# Notebook: a helical minibinder on the active-site face of thioredoxin

Thioredoxin poses a mixed chemical problem: around its active site, greasy side chains sit beside exposed backbone that wants hydrogen-bond partners, with charged residues at the rim. A binder has to cover the first, satisfy the second and respect the third. No laboratory measurements inform these notes; every structure and every binding effect described here is a computational prediction.

Target, bacterial thioredoxin: MTDTQQIITLNQDNFDSTISQGVTLVDFYADWCGPCRMLTPVLEEIVKVMAGKLRVGKVDIDANQKIAGTFSVTSVPTMILFKDGKEVNRLVGLRDLDGLKQFVSTVI

Starting binder, an 81-residue minibinder: DRLERRLLRIFRRLFRRFRDRLGEYADEFERTAPRFARWHARVWRERGMDRDRIRRAIVEQFAGPAGARDELDRMVARGLR

Backbone model:
Amino acid sequence: MTDTQQIITLNQDNFDSTISQGVTLVDFYADWCGPCRMLTPVLEEIVKVMAGKLRVGKVDIDANQKIAGTFSVTSVPTMILFKDGKEVNRLVGLRDLDGLKQFVSTVI
Amino acid sequence: DRLERRLLRIFRRLFRRFRDRLGEYADEFERTAPRFARWHARVWRERGMDRDRIRRAIVEQFAGPAGARDELDRMVARGLR
């Protein structure tokens, strides 16, 4: 059970540094969000498929209201794609693996 | 409130209408629908979103595969009336 590619738990302490270089996909979620739970296995798969090209993180909007507010997250799930610290695109709602691959391919 | 109840009704209809596509996740969607509706109702009221913005937000959230967007849009518009 030691997969070296994992979704990074993001908070105030590591958010800025995590998104600062390269391409990072950030999933904004909540524990009570059914669609968010369905997205988890898709994110786990894209971490593996895109190893070395994409970093994947998640933000609990209840625990990180300031981060969610900074990026105007008004729906969950919302996935934001960052390149070198800047938001370059966002996707609202549940997607399957192919849809998410297409989304991240706009930047990779 | 009234928006919360309306959103819950819409989300439940969506989950039932697309149950075959949701598969094993259908029950999870149903179980979480009340809290999901409450949170979105609160946020969207705070942002002053009108009926059209709310409709578009729901459609964007659930559009998933293309081809369902028009049916989804009509269903949501009806539910917001």

On the target, Trp32, Cys33, Gly34, Pro35 and Met38 form the greasy part of the site. The loop from Ser72 to Pro77 offers backbone, and Arg37 and Arg95 bring positive charge. The binder approaches with its second and third helices. Helix 2 lays Phe29, Phe36 and Trp39 over the greasy part, while His40 and Trp44 hydrogen-bond to loop backbone. On helix 3, Glu60 pairs with target Arg95. This starting binder is the first template, and each variant is compared with the template of its moment.

## The Met38 and Arg95 edges

Y25L, placed in the template, is predicted to leave binding about where it was. Binder residue 25 sits early in helix 2, where Tyr25 lies against target Met38, and Leu25 does the same. Met38 probably accepts either side chain because both offer it a nonpolar surface. The template stays unchanged.

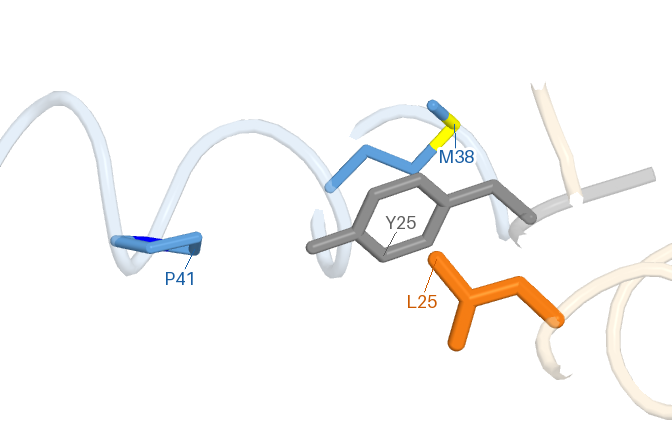
Close-up of Y25L with target residues Met38 and Pro41; the old side chain is gray, the new one orange and the target's residues blue. Throughout, dashed lines are the polar contacts of just the one model drawn; a bond that most other predictions lack is treated as absent in the text.

After E60Y, the binder is predicted to hold on to the target more loosely than the template does. Glu60, on helix 3, touches target Val92 and forms a salt bridge with Arg95. Tyr60 keeps the Val92 contact but loses the salt bridge. A neutral ring cannot replace a negative charge facing an arginine, which likely accounts for the loss. The edit is not kept.

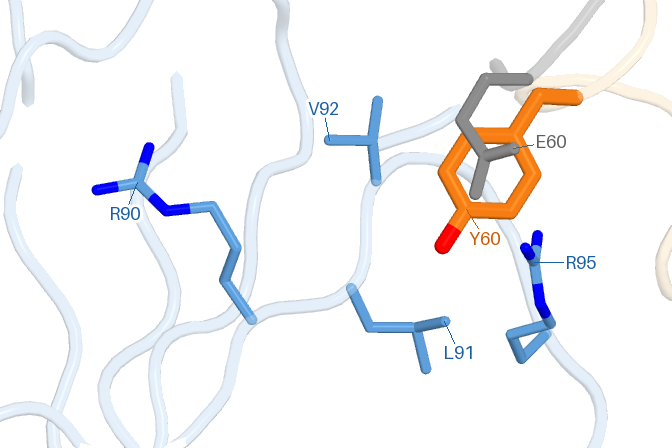
Close-up of E60Y with target residues Arg90, Leu91, Val92 and Arg95.

## The Ser75–Val76 backbone and the Trp32 face

Variant H40K is annotated as strongly affinity-lowering, by prediction. In the template, His40 rests on target Ser75 and its side chain hydrogen-bonds to the backbone of Val76. With Lys40 the modelled complex is too uncertain for contacts to be read. A long, charged chain is probably a poor substitute for a compact ring that does both jobs. The template carries on with His40.

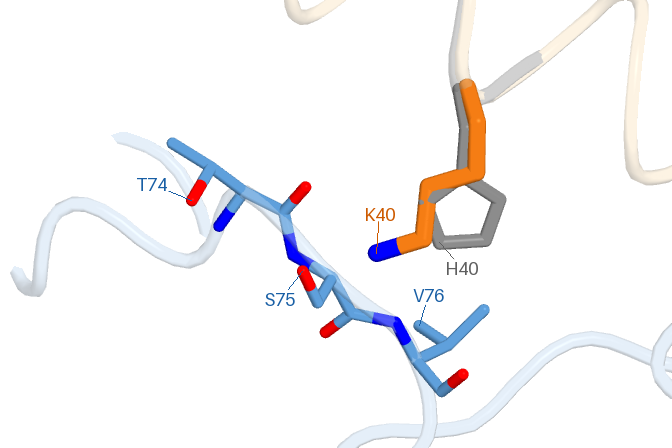
Close-up of H40K, the variant laid onto the earlier design's pose, with target residues Thr74, Ser75 and Val76.

R35E/F36Y, placed together in the template, is predicted to shift binding favorably, by a plain margin. Arg35 lies against target Trp32, and so does Glu35. Phe36 covers Trp32, Cys33 and Pro35; Tyr36 keeps all three and adds a side-chain hydrogen bond to the backbone of Val76. Nearby, binder Gln61 gains hydrogen bonds to Ser75 and to the Pro77 backbone, and Phe62 reaches Pro35, while Leu22 leaves Met38 and Trp39 leaves Val76. Tyrosine's mix of ring and hydroxyl plausibly suits this spot, but this variant alone cannot divide the credit between the two edits. Both enter the template.

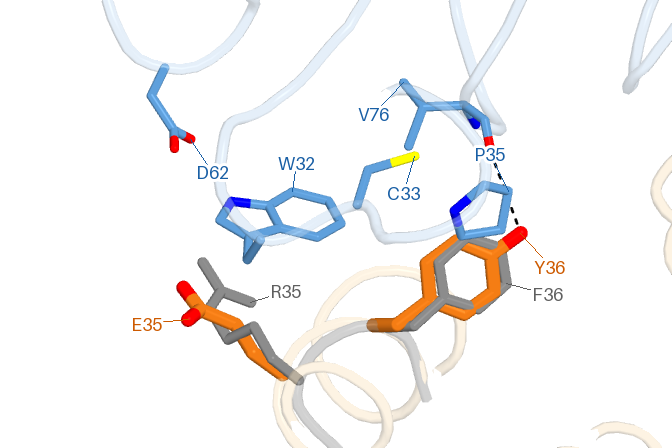
Close-up of R35E/F36Y with target residues Trp32, Cys33, Pro35, Asp62 and Val76.

## The Gly34–Pro35 patch

After Y25F/F29K, the binder is predicted to hold on far more loosely than the template does. In the template, Tyr25 touches target Arg37 and Met38, and Phe29 covers Gly34, Pro35 and Met38. Neither Phe25 nor Lys29 keeps a steady contact with the target. Binder Thr32 also loses its hydrogen bond to the Gly34 backbone, and Gln61 loses its bond to the Pro77 backbone and its contact with Val92; Leu22 regains Met38. Putting a charge where a greasy ring had been is a likely cause, though the two edits are not separated here. Neither is carried forward.

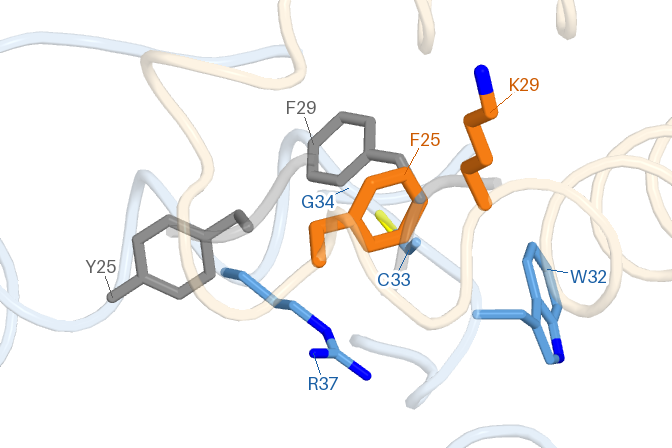
Close-up of Y25F/F29K, the old binder laid onto the new pose, with target residues Trp32, Cys33, Gly34 and Arg37.

Variant F29Y is annotated as strongly affinity-lowering, again by prediction. Tyr29 still touches target Gly34 and Pro35 and gains a hydrogen bond to the Gly34 backbone, but it gives up Met38. Thr32 now bonds to the backbone of Trp32 instead of Gly34, and Gln61 again loses the Pro77 backbone and Val92. The added hydroxyl seems to cost more in this greasy patch than its new bond returns. Phe29 stays in the template.

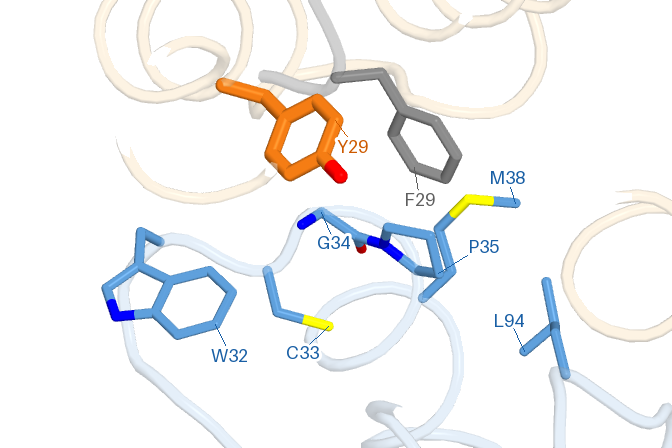
Close-up of F29Y with target residues Trp32, Cys33, Gly34, Pro35, Met38 and Leu94.

## The wall from Trp32 to Thr74

W39F, placed in the template, is predicted to shift binding unfavorably, and by a large margin. Trp39, midway along helix 2, spans target Trp32, Ile61, Thr74 and Ser75. Phe39 keeps Trp32 and Ile61 but no longer touches Thr74 or Ser75, although Leu22 picks up Met38. The simplest reading is size: the smaller ring covers less of the site. The template keeps Trp39.

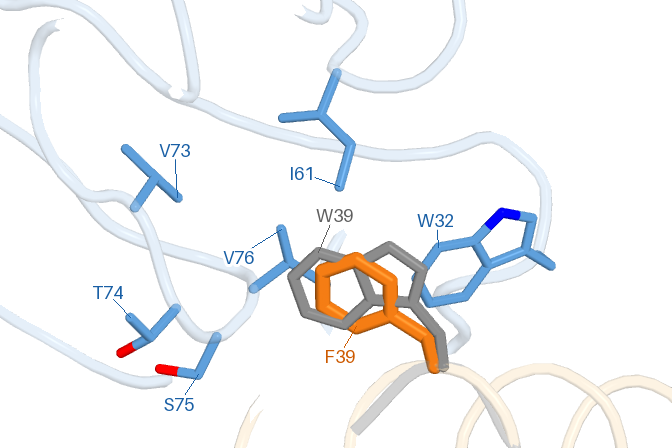
Close-up of W39F with target residues Trp32, Ile61, Val73, Thr74, Ser75 and Val76.

After W39F/H40Q, the binder is predicted to hold on to the target much more loosely than the template does. The template's Trp39 contacts are those just described, and His40 supplies the Ser75 contact and the hydrogen bond to the Val76 backbone. The modelled variant gives no dependable placement for Phe39 or Gln40, so the fate of those contacts is unknown. Since W39F is predicted to be costly by itself, the smaller ring may explain much of this, and the share due to H40Q remains open. The template is unchanged.

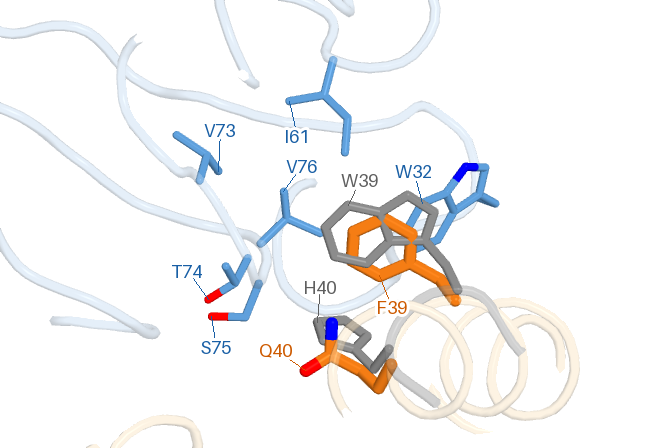
Close-up of W39F/H40Q with target residues Trp32, Ile61, Val73, Thr74, Ser75 and Val76.

Variant W44Y is annotated as strongly affinity-lowering in the predictions. Trp44, one turn further along helix 2, hydrogen-bonds through its side chain to the backbone of target Thr74. Tyr44 makes only marginal contact with Thr74 and Ser75, and that bond is gone. Gln61 also loses its bonds to the Val76 and Pro77 backbones and its contact with Val92. Tyrosine can hydrogen-bond too, so the smaller size of its ring is the likelier problem. Trp44 remains.

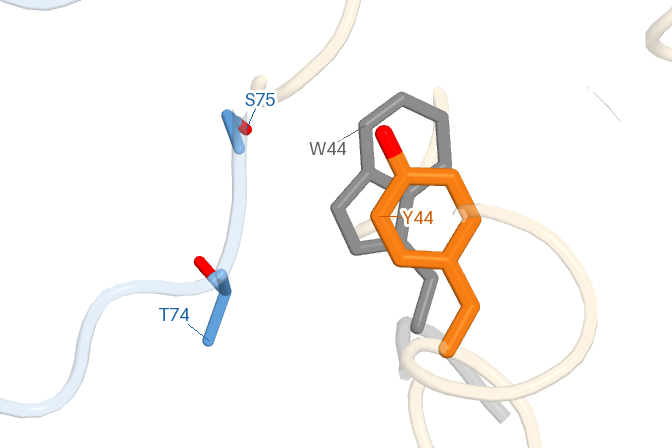
Close-up of W44Y with target residues Thr74 and Ser75.

## Helix 3, from Val92 outward

E60M, placed in the template, is predicted to shift binding unfavorably, with a large effect. Glu60 still touches target Val92 and pairs with Arg95 at this stage. With Met60 the predicted complex is too unsure to show what replaces those contacts. Methionine is greasy enough for Val92 but has no charge for Arg95, which matches the loss seen with the equally uncharged Tyr60. Glu60 stays.

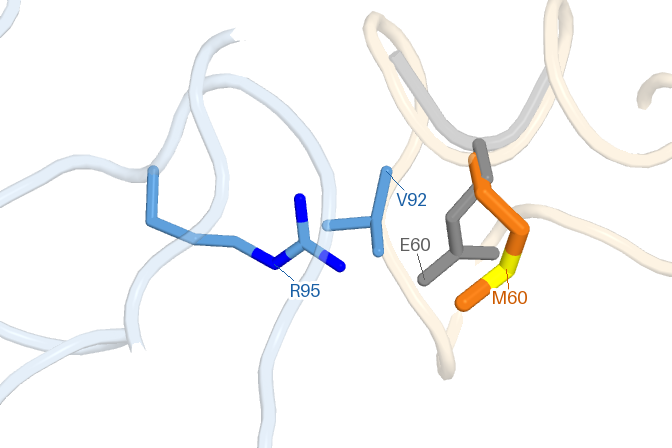
Close-up of E60M with target residues Val92 and Arg95.

After A66F, the binder is predicted to hold on to the target much more tightly than the template does. Residue 66 lies near the end of the binding stretch of helix 3. Neither Ala66 nor Phe66 makes a steady contact with the target, so the interface does not explain this gain. An effect inside the binder is possible, but nothing in the contacts shows one. Phe66 joins the template.

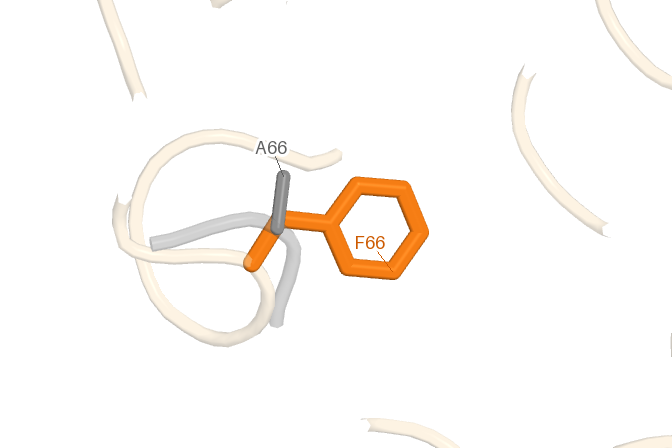
Close-up of A66F, with no target residue close enough to be drawn.

## Thr74 and Trp32 again

Variant V43I is annotated as affinity-preserving, by prediction. Val43 rests on target Thr74, and Ile43 does too. The two side chains are both greasy and differ little in size, which fits the lack of any clear change. The template keeps Val43.

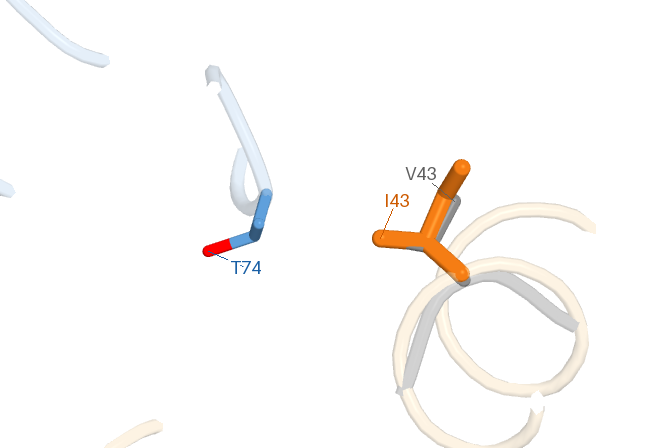
Close-up of V43I with target residue Thr74.

Y36A, placed in the template, is predicted to shift binding unfavorably and strongly. Tyr36 covers target Trp32, Cys33 and Pro35 and hydrogen-bonds to the Val76 backbone; Ala36 touches Trp32 alone. Around it, Phe29 loses Leu94, His40 loses its bond to the Val76 backbone and Glu60 loses Val92, while Thr32 gains a bond to the Trp32 backbone. A methyl group is probably too small to fill the space and has nothing to offer the backbone. Tyr36 is retained.

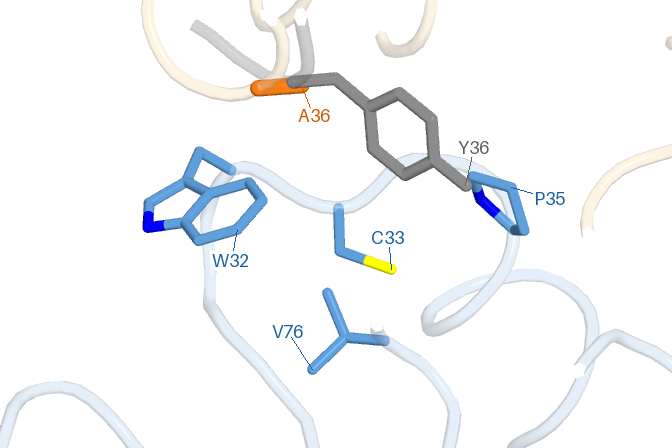
Close-up of Y36A with target residues Trp32, Cys33, Pro35 and Val76.

After E35R, the binder is predicted to hold on about as tightly as the template does. Arg35 lies on target Trp32 just as Glu35 does, and the only listed loss is Phe29's contact with Leu94. Reversing the charge changes little, so charge at this position seems unimportant. It also hints that F36Y did most of the work in the earlier pair, though the template has changed since. Glu35 stays.

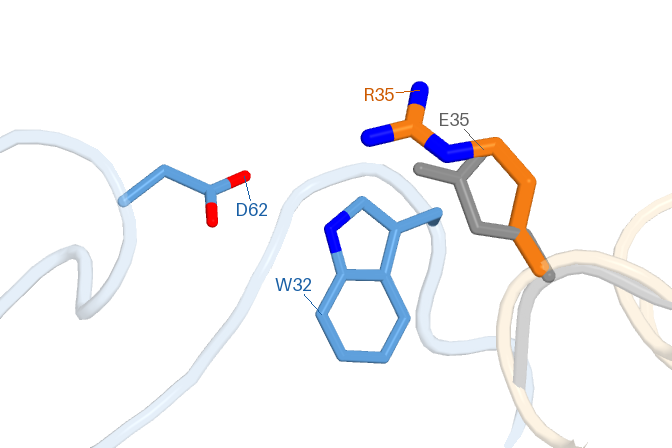
Close-up of E35R with target residues Trp32 and Asp62.

## The Leu94–Asp96 loop and back to Ser75

Variant P65F is annotated as affinity-enhancing, a plain predicted gain. Pro65, on helix 3, touches only target Leu94. Phe65 keeps Leu94 and also reaches Met38, Arg95 and Asp96, while Gln61 adds a contact with Ser75. The larger ring likely helps by covering more of this edge. Phe65 enters the template.

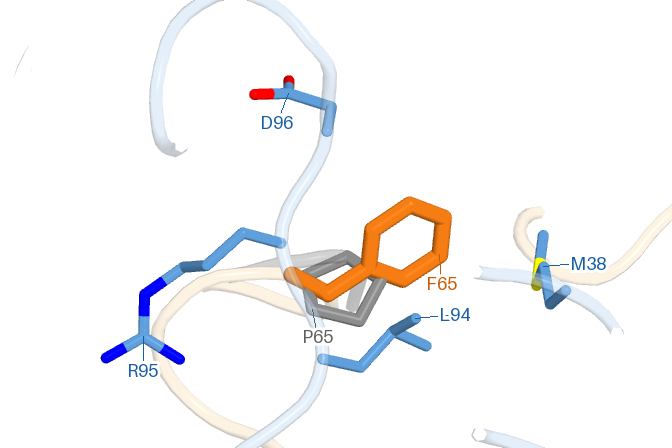
Close-up of P65F with target residues Met38, Leu94, Arg95 and Asp96.

H40I, placed in the template, is predicted to shift binding unfavorably, by a large margin. Ile40 still rests on target Ser75 but loses His40's hydrogen bond to the Val76 backbone. Tyr36 also leaves Pro35, Trp39 leaves Val76 and Arg47 leaves Thr74; gains by Leu22 at Met38 and Gln61 at Ser75 do not compensate. Isoleucine has no polar group for that backbone, the probable reason for the loss. His40 stays.

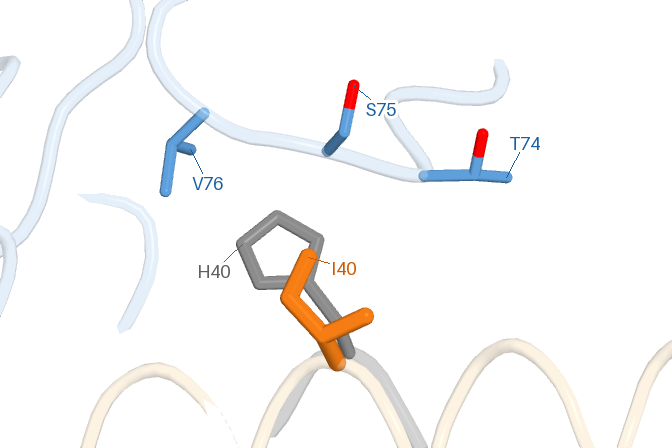
Close-up of H40I with target residues Thr74, Ser75 and Val76.

## Trp32 and the Arg37–Met38 edge

After E35Y, the binder is predicted to hold on about as tightly as the template does. Tyr35 lies on target Trp32, as Glu35 does, and neighboring Tyr36 gains a contact with Val76. Acidic, basic and aromatic side chains all reach Trp32 from here, so this position appears tolerant. Glu35 is kept.

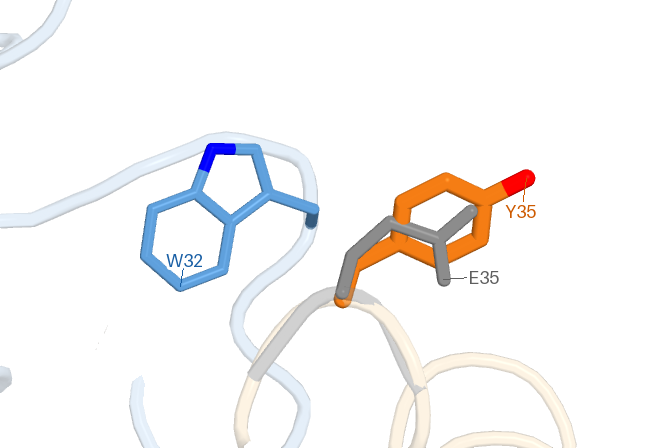
Close-up of E35Y with target residue Trp32.

Variant Y25F is annotated as affinity-preserving, by prediction. Phe25 touches target Arg37 and Met38 exactly as Tyr25 does, and Gln61 gains a hydrogen bond to Ser75. The hydroxyl of Tyr25 therefore looks dispensable. This also points to F29K as the main cause of the earlier double variant's loss, although the templates differ. Tyr25 remains.

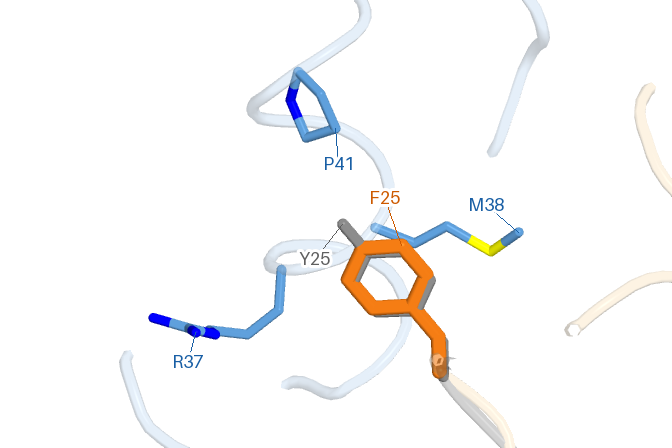
Close-up of Y25F with target residues Arg37, Met38 and Pro41.

## The resulting complex

The best design is the last template, which carries R35E/F36Y/A66F/P65F. It is predicted to bind far better than the starting binder, through a confidently modelled interface.

Final binder: DRLERRLLRIFRRLFRRFRDRLGEYADEFERTAPEYARWHARVWRERGMDRDRIRRAIVEQFAGFFGARDELDRMVARGLR

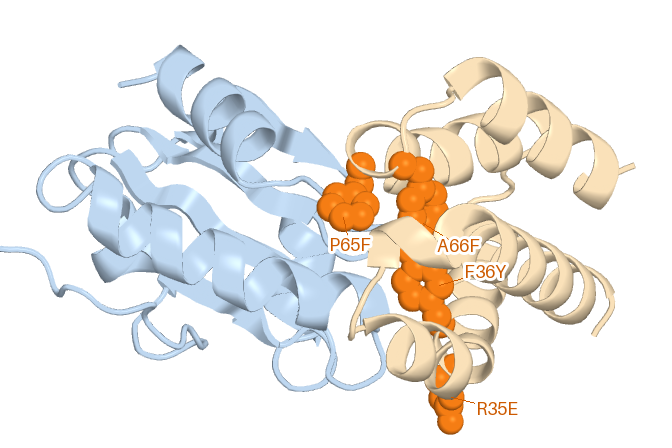
The whole final complex, target pale blue and binder pale orange, with the side chains that differ from the start as orange spheres.

## What this site wants from a binder

The predictions favor a helix 2 that sets large aromatic rings against the greasy face. Position 29 wants phenylalanine over Gly34, Pro35 and Met38; a hydroxyl there is costly, and a lysine probably is too. Position 39 wants the full width of tryptophan. Position 36 needs a ring, and tyrosine, which also bonds to the Val76 backbone, looks like the best choice tried.

The exposed backbone needs specific partners. His40 serves Val76 and Trp44 serves Thr74, and no replacement tried at either position holds up in the predictions. At the rim, position 60 needs a negative charge for Arg95, since neutral side chains lose ground there. Position 65 gains from a broad aromatic ring along Met38 and Leu94 to Asp96.

Positions 25, 35 and 43 tolerate the changes tried, which leaves them free to serve other needs. Phe66 is favored too, but for reasons the contacts do not reveal, so it is a weaker basis for a general rule. Above all, the predictions advise against shrinking the central rings, placing a charge or stray hydroxyl in the Gly34–Pro35 patch, and leaving the Val76 backbone or Arg95 without a partner.